# Side-chain edits in a minibinder against a Pyricularia CFEM protein

The target is the extracellular membrane protein CFEM domain-containing protein from Pyricularia.

Target sequence: MKTTFFALVGAVFATVALAGKTTSICMSVYNKQLTDSTICTKAGAEYLGNGICCIDSSKAIQKATYESNCDEQSGTVKDTGNACS

Starting binder: MARLMRQVRRIVSALFVSLGIEDGELEEEVIREVRRIVLENINDPDRAIEHIRAYLYKRLRPDSQEAKEYIEEALAAIHQFIEQHNARVRASQ

A model of the two together, with the target as the first chain:
């Protein structure tokens, strides 16, 4: 966020309401991305291929279910932060 | 069993976020009670879910269709986790 969003003055932290979806992946204990699409689809989230799941942060239960599915595979979720939708 | 208990906590906390309930003491109480019901009914997942449903409706008093839908979504997730736990136990025997 550069100073070009200058609604007023010197408040650099214009609060950006980033409502929306960001990508997440499930990482194994060996630091290898798990590509089983059911980790994503069984949570009801949109699967983007290549192990990438599009998570809507406003759907807390869907997110928690995705995290649990990843945990079931002994993985850990990493929010990669890229916008998706 | 530790995974299942972790999964229960995660889902109940997400349910509270979805319901907009900001009451940490109530949240911990609900987590403990849901965990207890799961443990007492581990071998009968359908029964566990029916008991959890009754408890959540009584304790949380959902006042909209949306709130009821959040509860049902959480119940479906917990049901899946109990079944996954039981499948893992059977595979290890």
């Amino acid at each position: 966020m550069k100073t070009t969003f200058f609604a007023l003055v010197g408040a650099v932290f214009a609060t950006v309401a980033l409502a929306g979806k960001t990508t997440s992946i499930c990482m194994s204990v060996y630091n290898k991305q798990l590509t089983d699409s059911t980790i994503c689809t069984k949570a009801g989230a949109e699967y983007l291929g290549n192990g990438i799941c599009c998570i809507d942060s406003s759907k807390a239960i869907q997110k928690a279910t995705y995290e649990s599915n990843c945990d079931e595979q002994s993985g850990t979720v990493k929010d990669t932060g890229n916008a998706c939708s | 069993m530790a995974r299942l208990m972790r999964q229960v906590r995660r889902i109940v906390s997400a349910l509270f976020v979805s319901l907009g309930i900001e009451d940490g003491e109530l949240e911990e109480e609900v987590i403990r009670e849901v965990r207890r019901i799961v443990l007492e009914n581990i071998n009968d997942p359908d029964r566990a879910i029916e008991h959890i449903r009754a408890y959540l409706y009584k304790r949380l008093r959902p006042d909209s269709q949306e709130a009821k839908e959040y509860i049902e979504e959480a119940l479906a997730a917990i049901h899946q986790f109990i079944e996954q736990h039981n499948a893992r136990v059977r595979a290890s025997q």

All structures and binding outcomes here are computed predictions, with no measurements behind them.

## R3K

The helix 1 edit R3K leaves the modelled interaction about as strong as in the starting design, which remains the baseline. Binder R3 rests against target D71 and E72, giving D71 a salt bridge and a backbone hydrogen bond. Lysine only hydrogen-bonds to the E72 backbone, suggesting that this position's links to D71 are dispensable.

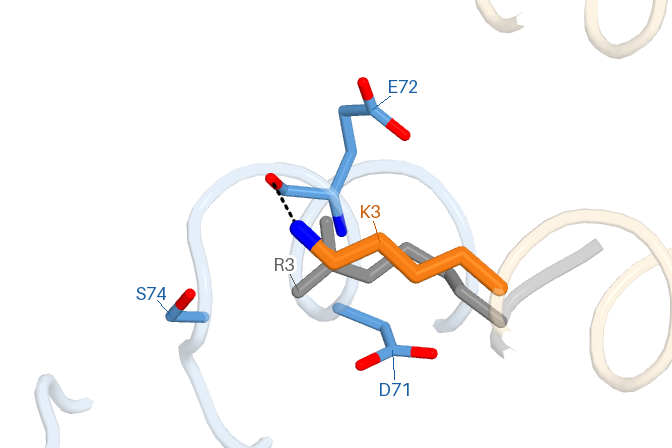
R3K beside target D71, E72 and S74, with the old side chain gray, the new one orange and target residues blue. These views use one predicted model apiece and draw its polar contacts as dashes; some don't hold up in repeat predictions, and the text doesn't count them.

## Q7F

With Q7F, also in helix 1, the modelled interaction gets much weaker. Binder Q7 lies against target S68 and hydrogen-bonds to target E72, whereas the variant cannot be placed reliably. Phenylalanine probably suits this polar site poorly, being bulkier and unable to make that bond.

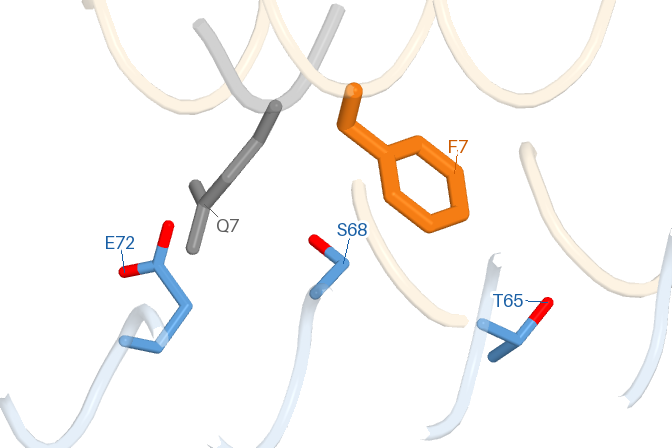
Q7F near target T65, S68 and E72.

## Q84R

Q84R, in helix 4, strengthens the modelled interaction and joins the baseline. Where glutamine simply touches target E72, arginine forms a salt bridge with it and a hydrogen bond to target N69. These gains appear to outweigh both the nearby positive charge of target K42 and the loss of binder R3's contacts with target D71.

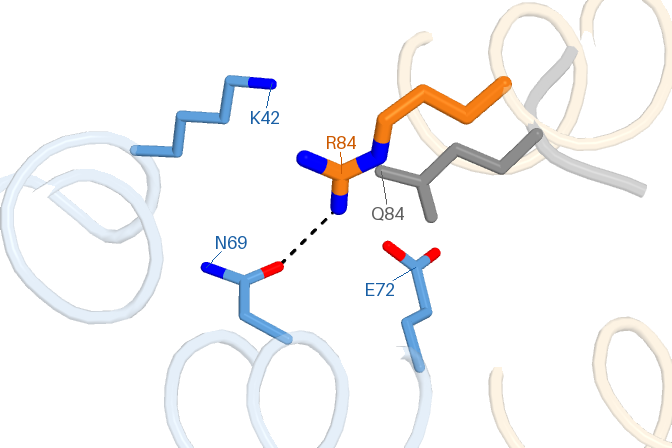
Q84R among target K42, N69 and E72.

## R3Y, Q7Y and F81T

Combining R3Y, Q7Y and F81T makes the modelled interaction far weaker. In the baseline, all three binder residues contact target E72, and F81, in helix 4, also covers target T65 and S68. The variant has no dependable pose. An aromatic ring at position 7 echoes Q7F, but the edits' effects cannot be separated.

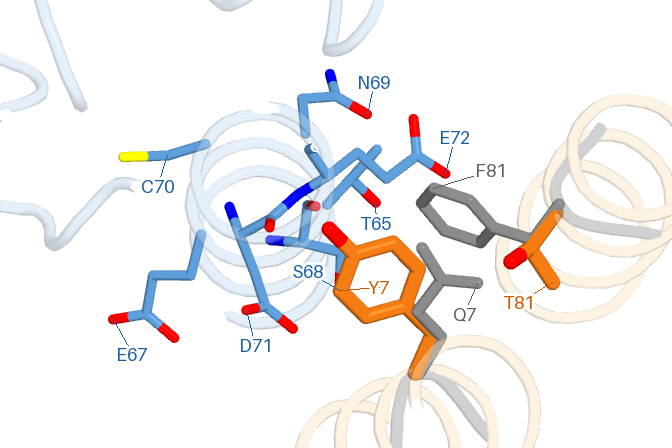
F81T and Q7Y, laid onto the baseline pose, near target T65, S68, D71 and E72.

## I11L, E28R and Q80M

The modelled interaction gets stronger with I11L, E28R and Q80M, and all three are carried forward. In helix 4, binder Q80 only grazes target K42 and T65, while methionine settles against K42, plausibly along the lysine's hydrocarbon stem. In helix 1, binder L11 trades isoleucine's contact with target A64 for light touches on I61, A64 and T65. Position 28, in helix 2, makes no lasting contact.

Elsewhere, binder R84 no longer sits close to the charge of target K42, and binder R3 regains target D71. No single edit can be credited.

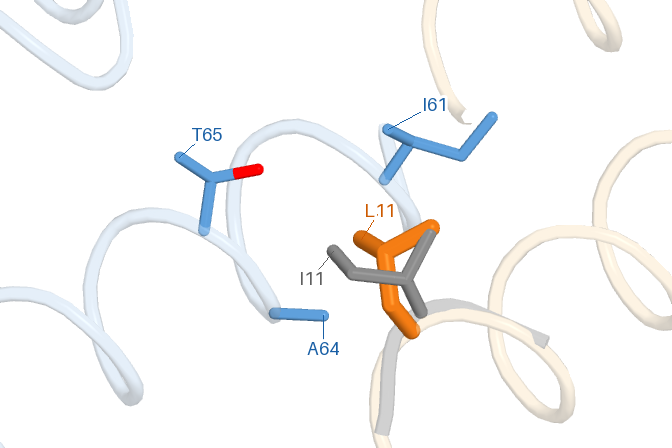
I11L facing target I61, A64 and T65.

## R35E, A54K and A76S

Together, R35E, A54K and A76S give a stronger modelled interaction, and this variant becomes the baseline. The positions lie in helices 2, 3 and 4, and none holds a target contact before or after. Binder Q7 gains a hydrogen bond to target D71 as binder R3 lets go of it, but this exchange does not clearly explain the gain.

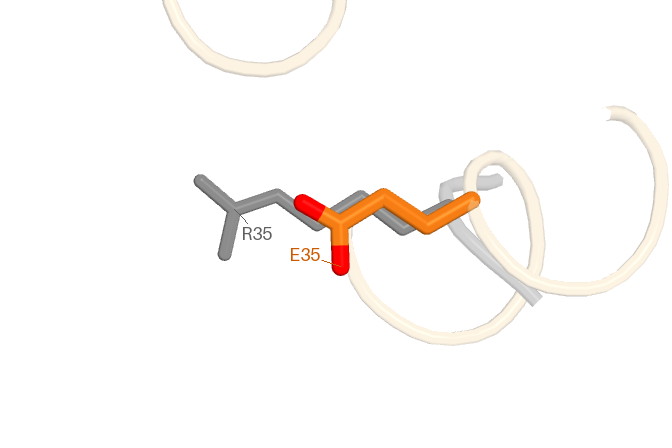
R35E, with no target residue near enough to draw.

## R6Y, R10K and E73L

R6Y, R10K and E73L weaken the modelled interaction sharply. In helix 1, binder R6 forms a salt bridge with target D71, while binder R10 pairs with target E67, hydrogen-bonds to S68 and leans on A64. Neither replacement keeps a steady contact, and binder R3 also loses its hold. In helix 4, binder L73 still meets target I61.

The lost arginines are the likely cause. Lysine retains the charge but lacks the reach and branched hydrogen-bonding group of arginine.

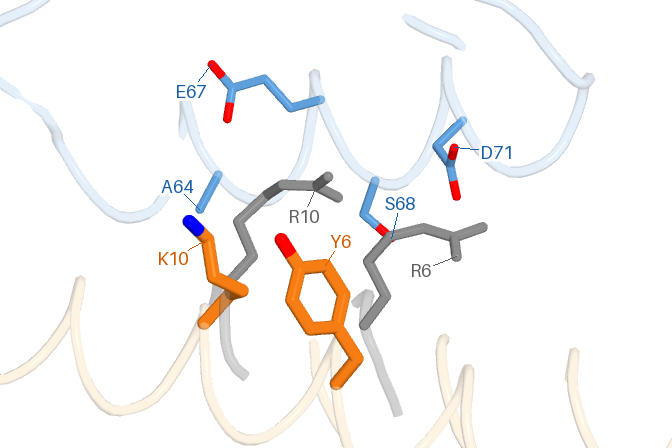
R10K and R6Y opposite target A64, E67, S68 and D71.

## E50R, K58R and Q65K

After E50R, K58R and Q65K, the modelled interaction is essentially unchanged, and the baseline stands. These binder positions in helices 3 and 4 have no stable target contacts in either design. Extra positive charge seems to offer little without an acidic partner in reach.

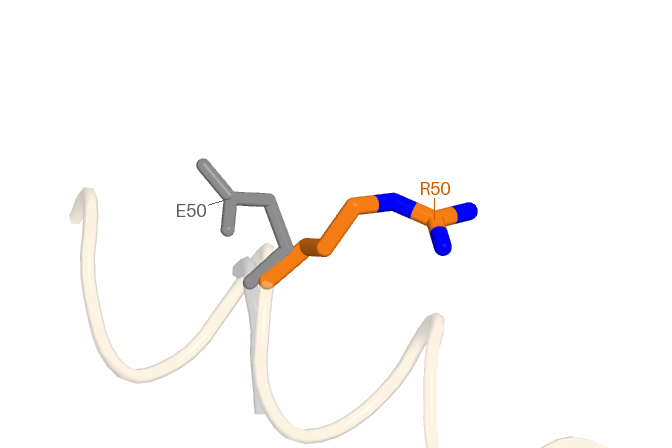
E50R, with no target residue close enough to show.

## G24P, Q65K and F81V

The variant with G24P, Q65K and F81V roughly matches the baseline's modelled interaction and is not retained. Binder positions 24 and 65 stay clear of the target. Binder F81 presses on target T65 and S68, whereas valine merely brushes S68. Binder R84 gains a hydrogen bond to the target S68 backbone, while binder R3 loses target S74 and binder M80 loses target K42. The aromatic ring appears replaceable in this setting.

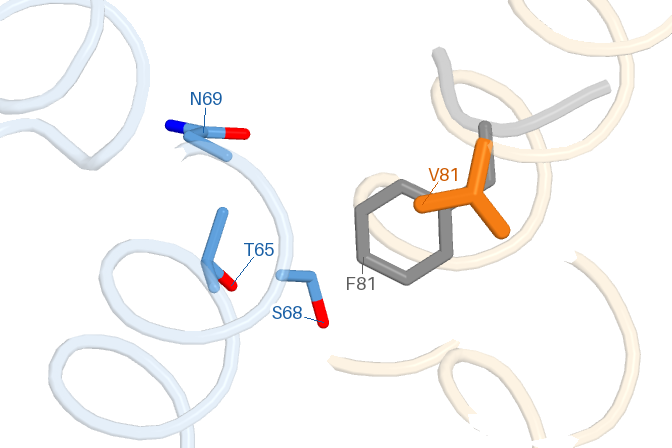
F81V next to target T65, S68 and N69.

## R3K, S18N and Y70V

A much weaker modelled interaction follows R3K, S18N and Y70V. Binder K3 keeps contact with target E72. In helix 1, binder S18 touches target I61, and asparagine instead hydrogen-bonds to the backbone of target S58, A60 and I61. In helix 4, binder V70 scarcely reaches I61, which tyrosine covers.

Meanwhile, binder Q7 and R10 lose hydrogen bonds to target S68, and Q7 another to D71. New bonds at one end of helix 1 may come at the expense of those at its centre.

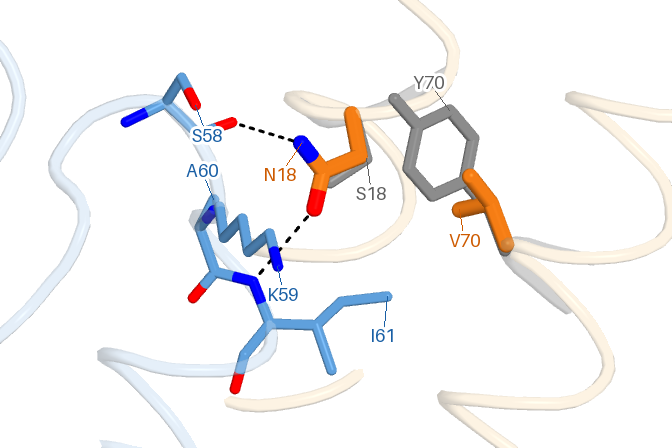
S18N and Y70V around target S58, K59, A60 and I61.

## V38I, M80L and R84W

With V38I, M80L and R84W, the modelled interaction becomes far weaker. Binder position 38, in helix 2, is outside the interface, and binder L80 preserves the contact with target K42. Tryptophan lies against target N69 and E72 but loses arginine's hydrogen bond and salt bridge to them, and binder Q7 loses its bond to target D71. Bulk at position 84 probably cannot replace charge pairing.

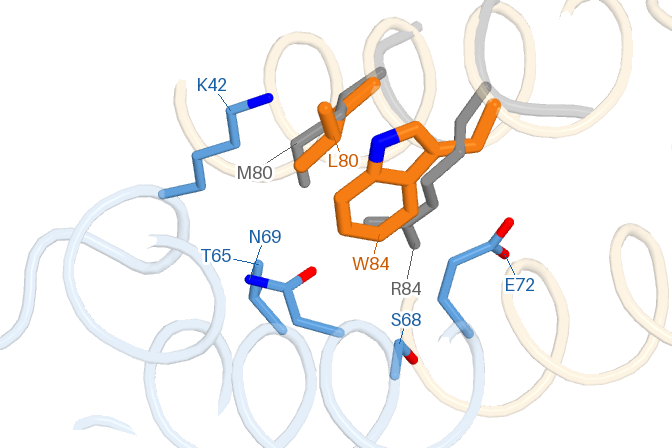
R84W and M80L beside target K42, N69 and E72.

## G24P

G24P alone makes no appreciable difference to the modelled interaction and is not adopted. Neither glycine nor proline engages the target from this helix 2 position, and the more rigid backbone seems tolerated.

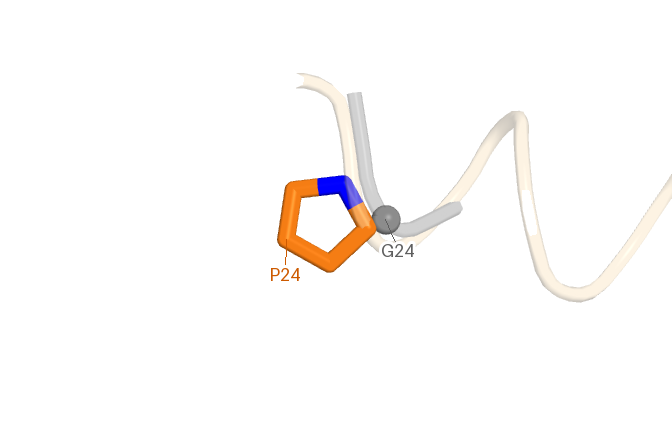
G24P, with no target residue within drawing distance.

## I42V, E73L and F81A

I42V, E73L and F81A leave the modelled interaction much weaker. Binder position 42, in a loop, has no steady target contact, and binder L73 stays on target I61. Alanine at 81 gives up target T65 and S68. Although binder A77 now meets T65, binder R84 loses its salt bridge to target E72. Since valine is tolerated at 81, alanine may be too small, though the other edits could contribute.

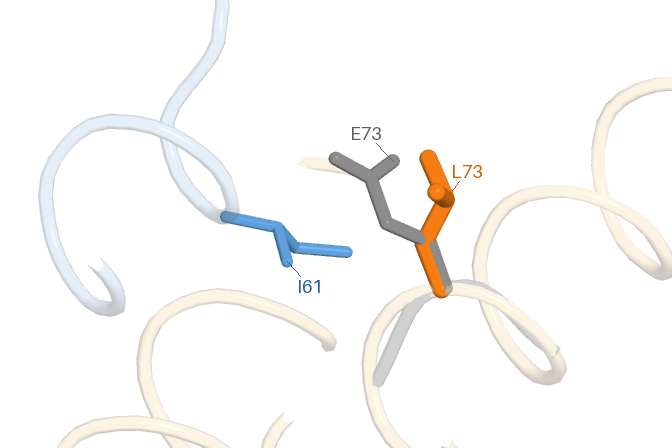
E73L at target I61, with the old binder laid onto the new pose.

## E69G, Y70H and E73L

The modelled interaction holds about level under E69G, Y70H and E73L, all in helix 4, so the baseline is kept. Binder position 69 remains out of contact, H70 touches target I61 more lightly than tyrosine, and L73 rests on it as glutamate does. This suggests that E73L is not the main cause of the earlier losses, and that close contact from position 70 is not essential.

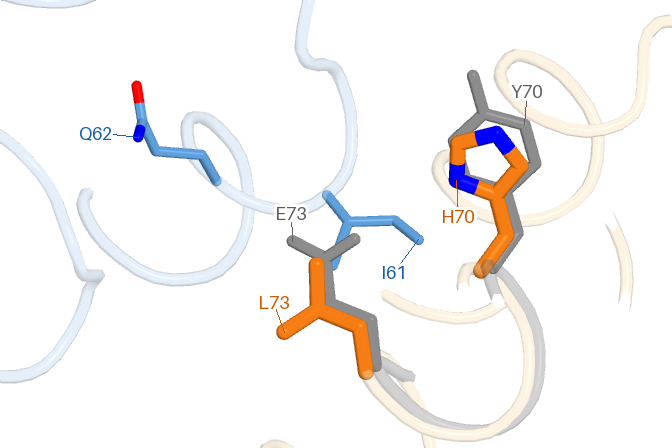
E73L and Y70H near target I61 and Q62.

## R6V, S18V and R84L

Introducing R6V, S18V and R84L greatly weakens the modelled interaction. No trustworthy pose emerges, so the new contacts are unknown. Valine and leucine cannot reproduce the salt bridges from binder R6 and R84 to target D71 and E72, a plausible explanation, although the edit at binder S18, beside target I61, may also matter.

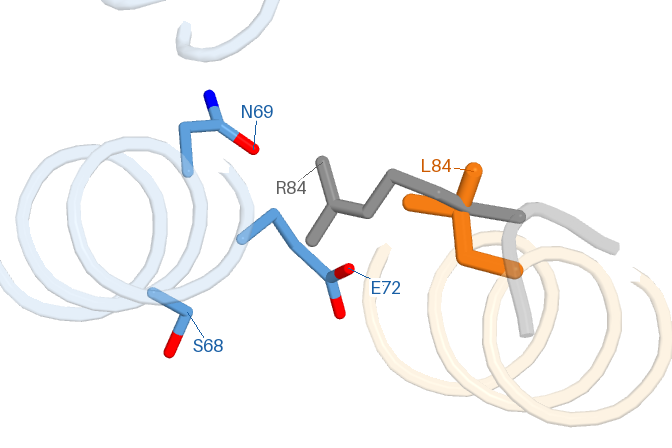
R84L by target S68, N69 and E72.

## R6Q, M80F and R84A

For R6Q, M80F and R84A, the modelled interaction is again far weaker. The binder's placement is uncertain. The same two arginines are gone, and a rigid ring replaces the flexible methionine beside target K42. The shared loss of salt bridges is a likely reason, but neither arginine is removed on its own.

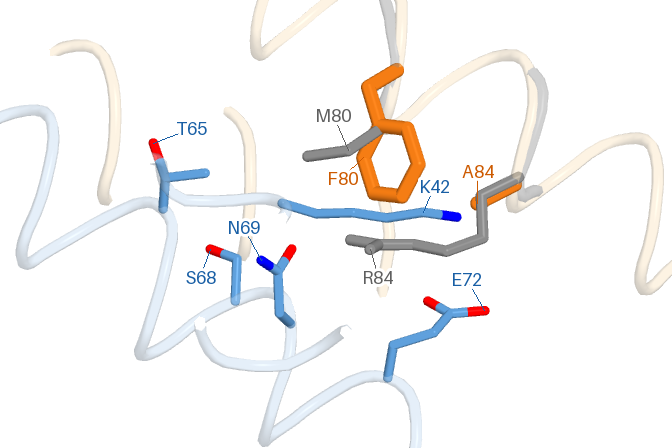
R84A and M80F, laid onto the baseline pose, near target K42, N69 and E72.

## The resulting design and what the target favors

The best design carries I11L, E28R, R35E, A54K, A76S, Q80M and Q84R, and its modelled interaction is far stronger than that of the starting binder.

Final binder: MARLMRQVRRLVSALFVSLGIEDGELEREVIREVERIVLENINDPDRAIEHIRKYLYKRLRPDSQEAKEYIEEALSAIHMFIERHNARVRASQ

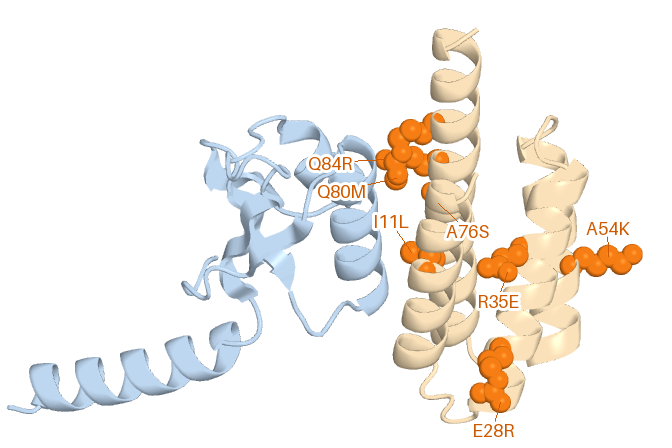
The final complex, with the target pale blue, the binder pale orange and side chains that differ from the start as orange spheres.

The predictions favor arginines facing the target's acidic helix: binder R10 at target E67, R6 at D71, and R84 and R88 at E72. The evidence is most direct for R84, while R88 is never varied. Binder position 3 accepts lysine in the starting design. At position 7, the models prefer glutamine, which hydrogen-bonds to target S68, D71 and E72.

Nonpolar contacts flank this network, with binder L11, A14 and V17 over target A60, I61 and A64, binder M80 on target K42, and binder F81 on target T65 and S68. In the combinations tried, the binder tolerates histidine at 70, leucine at 73 and valine at 81.

The predictions disfavor an aromatic residue at binder position 7. Less certainly, because these edits come in groups, they also disfavor replacing R6, R10 or R84, changing S18 to asparagine or valine, and putting alanine or threonine at 81.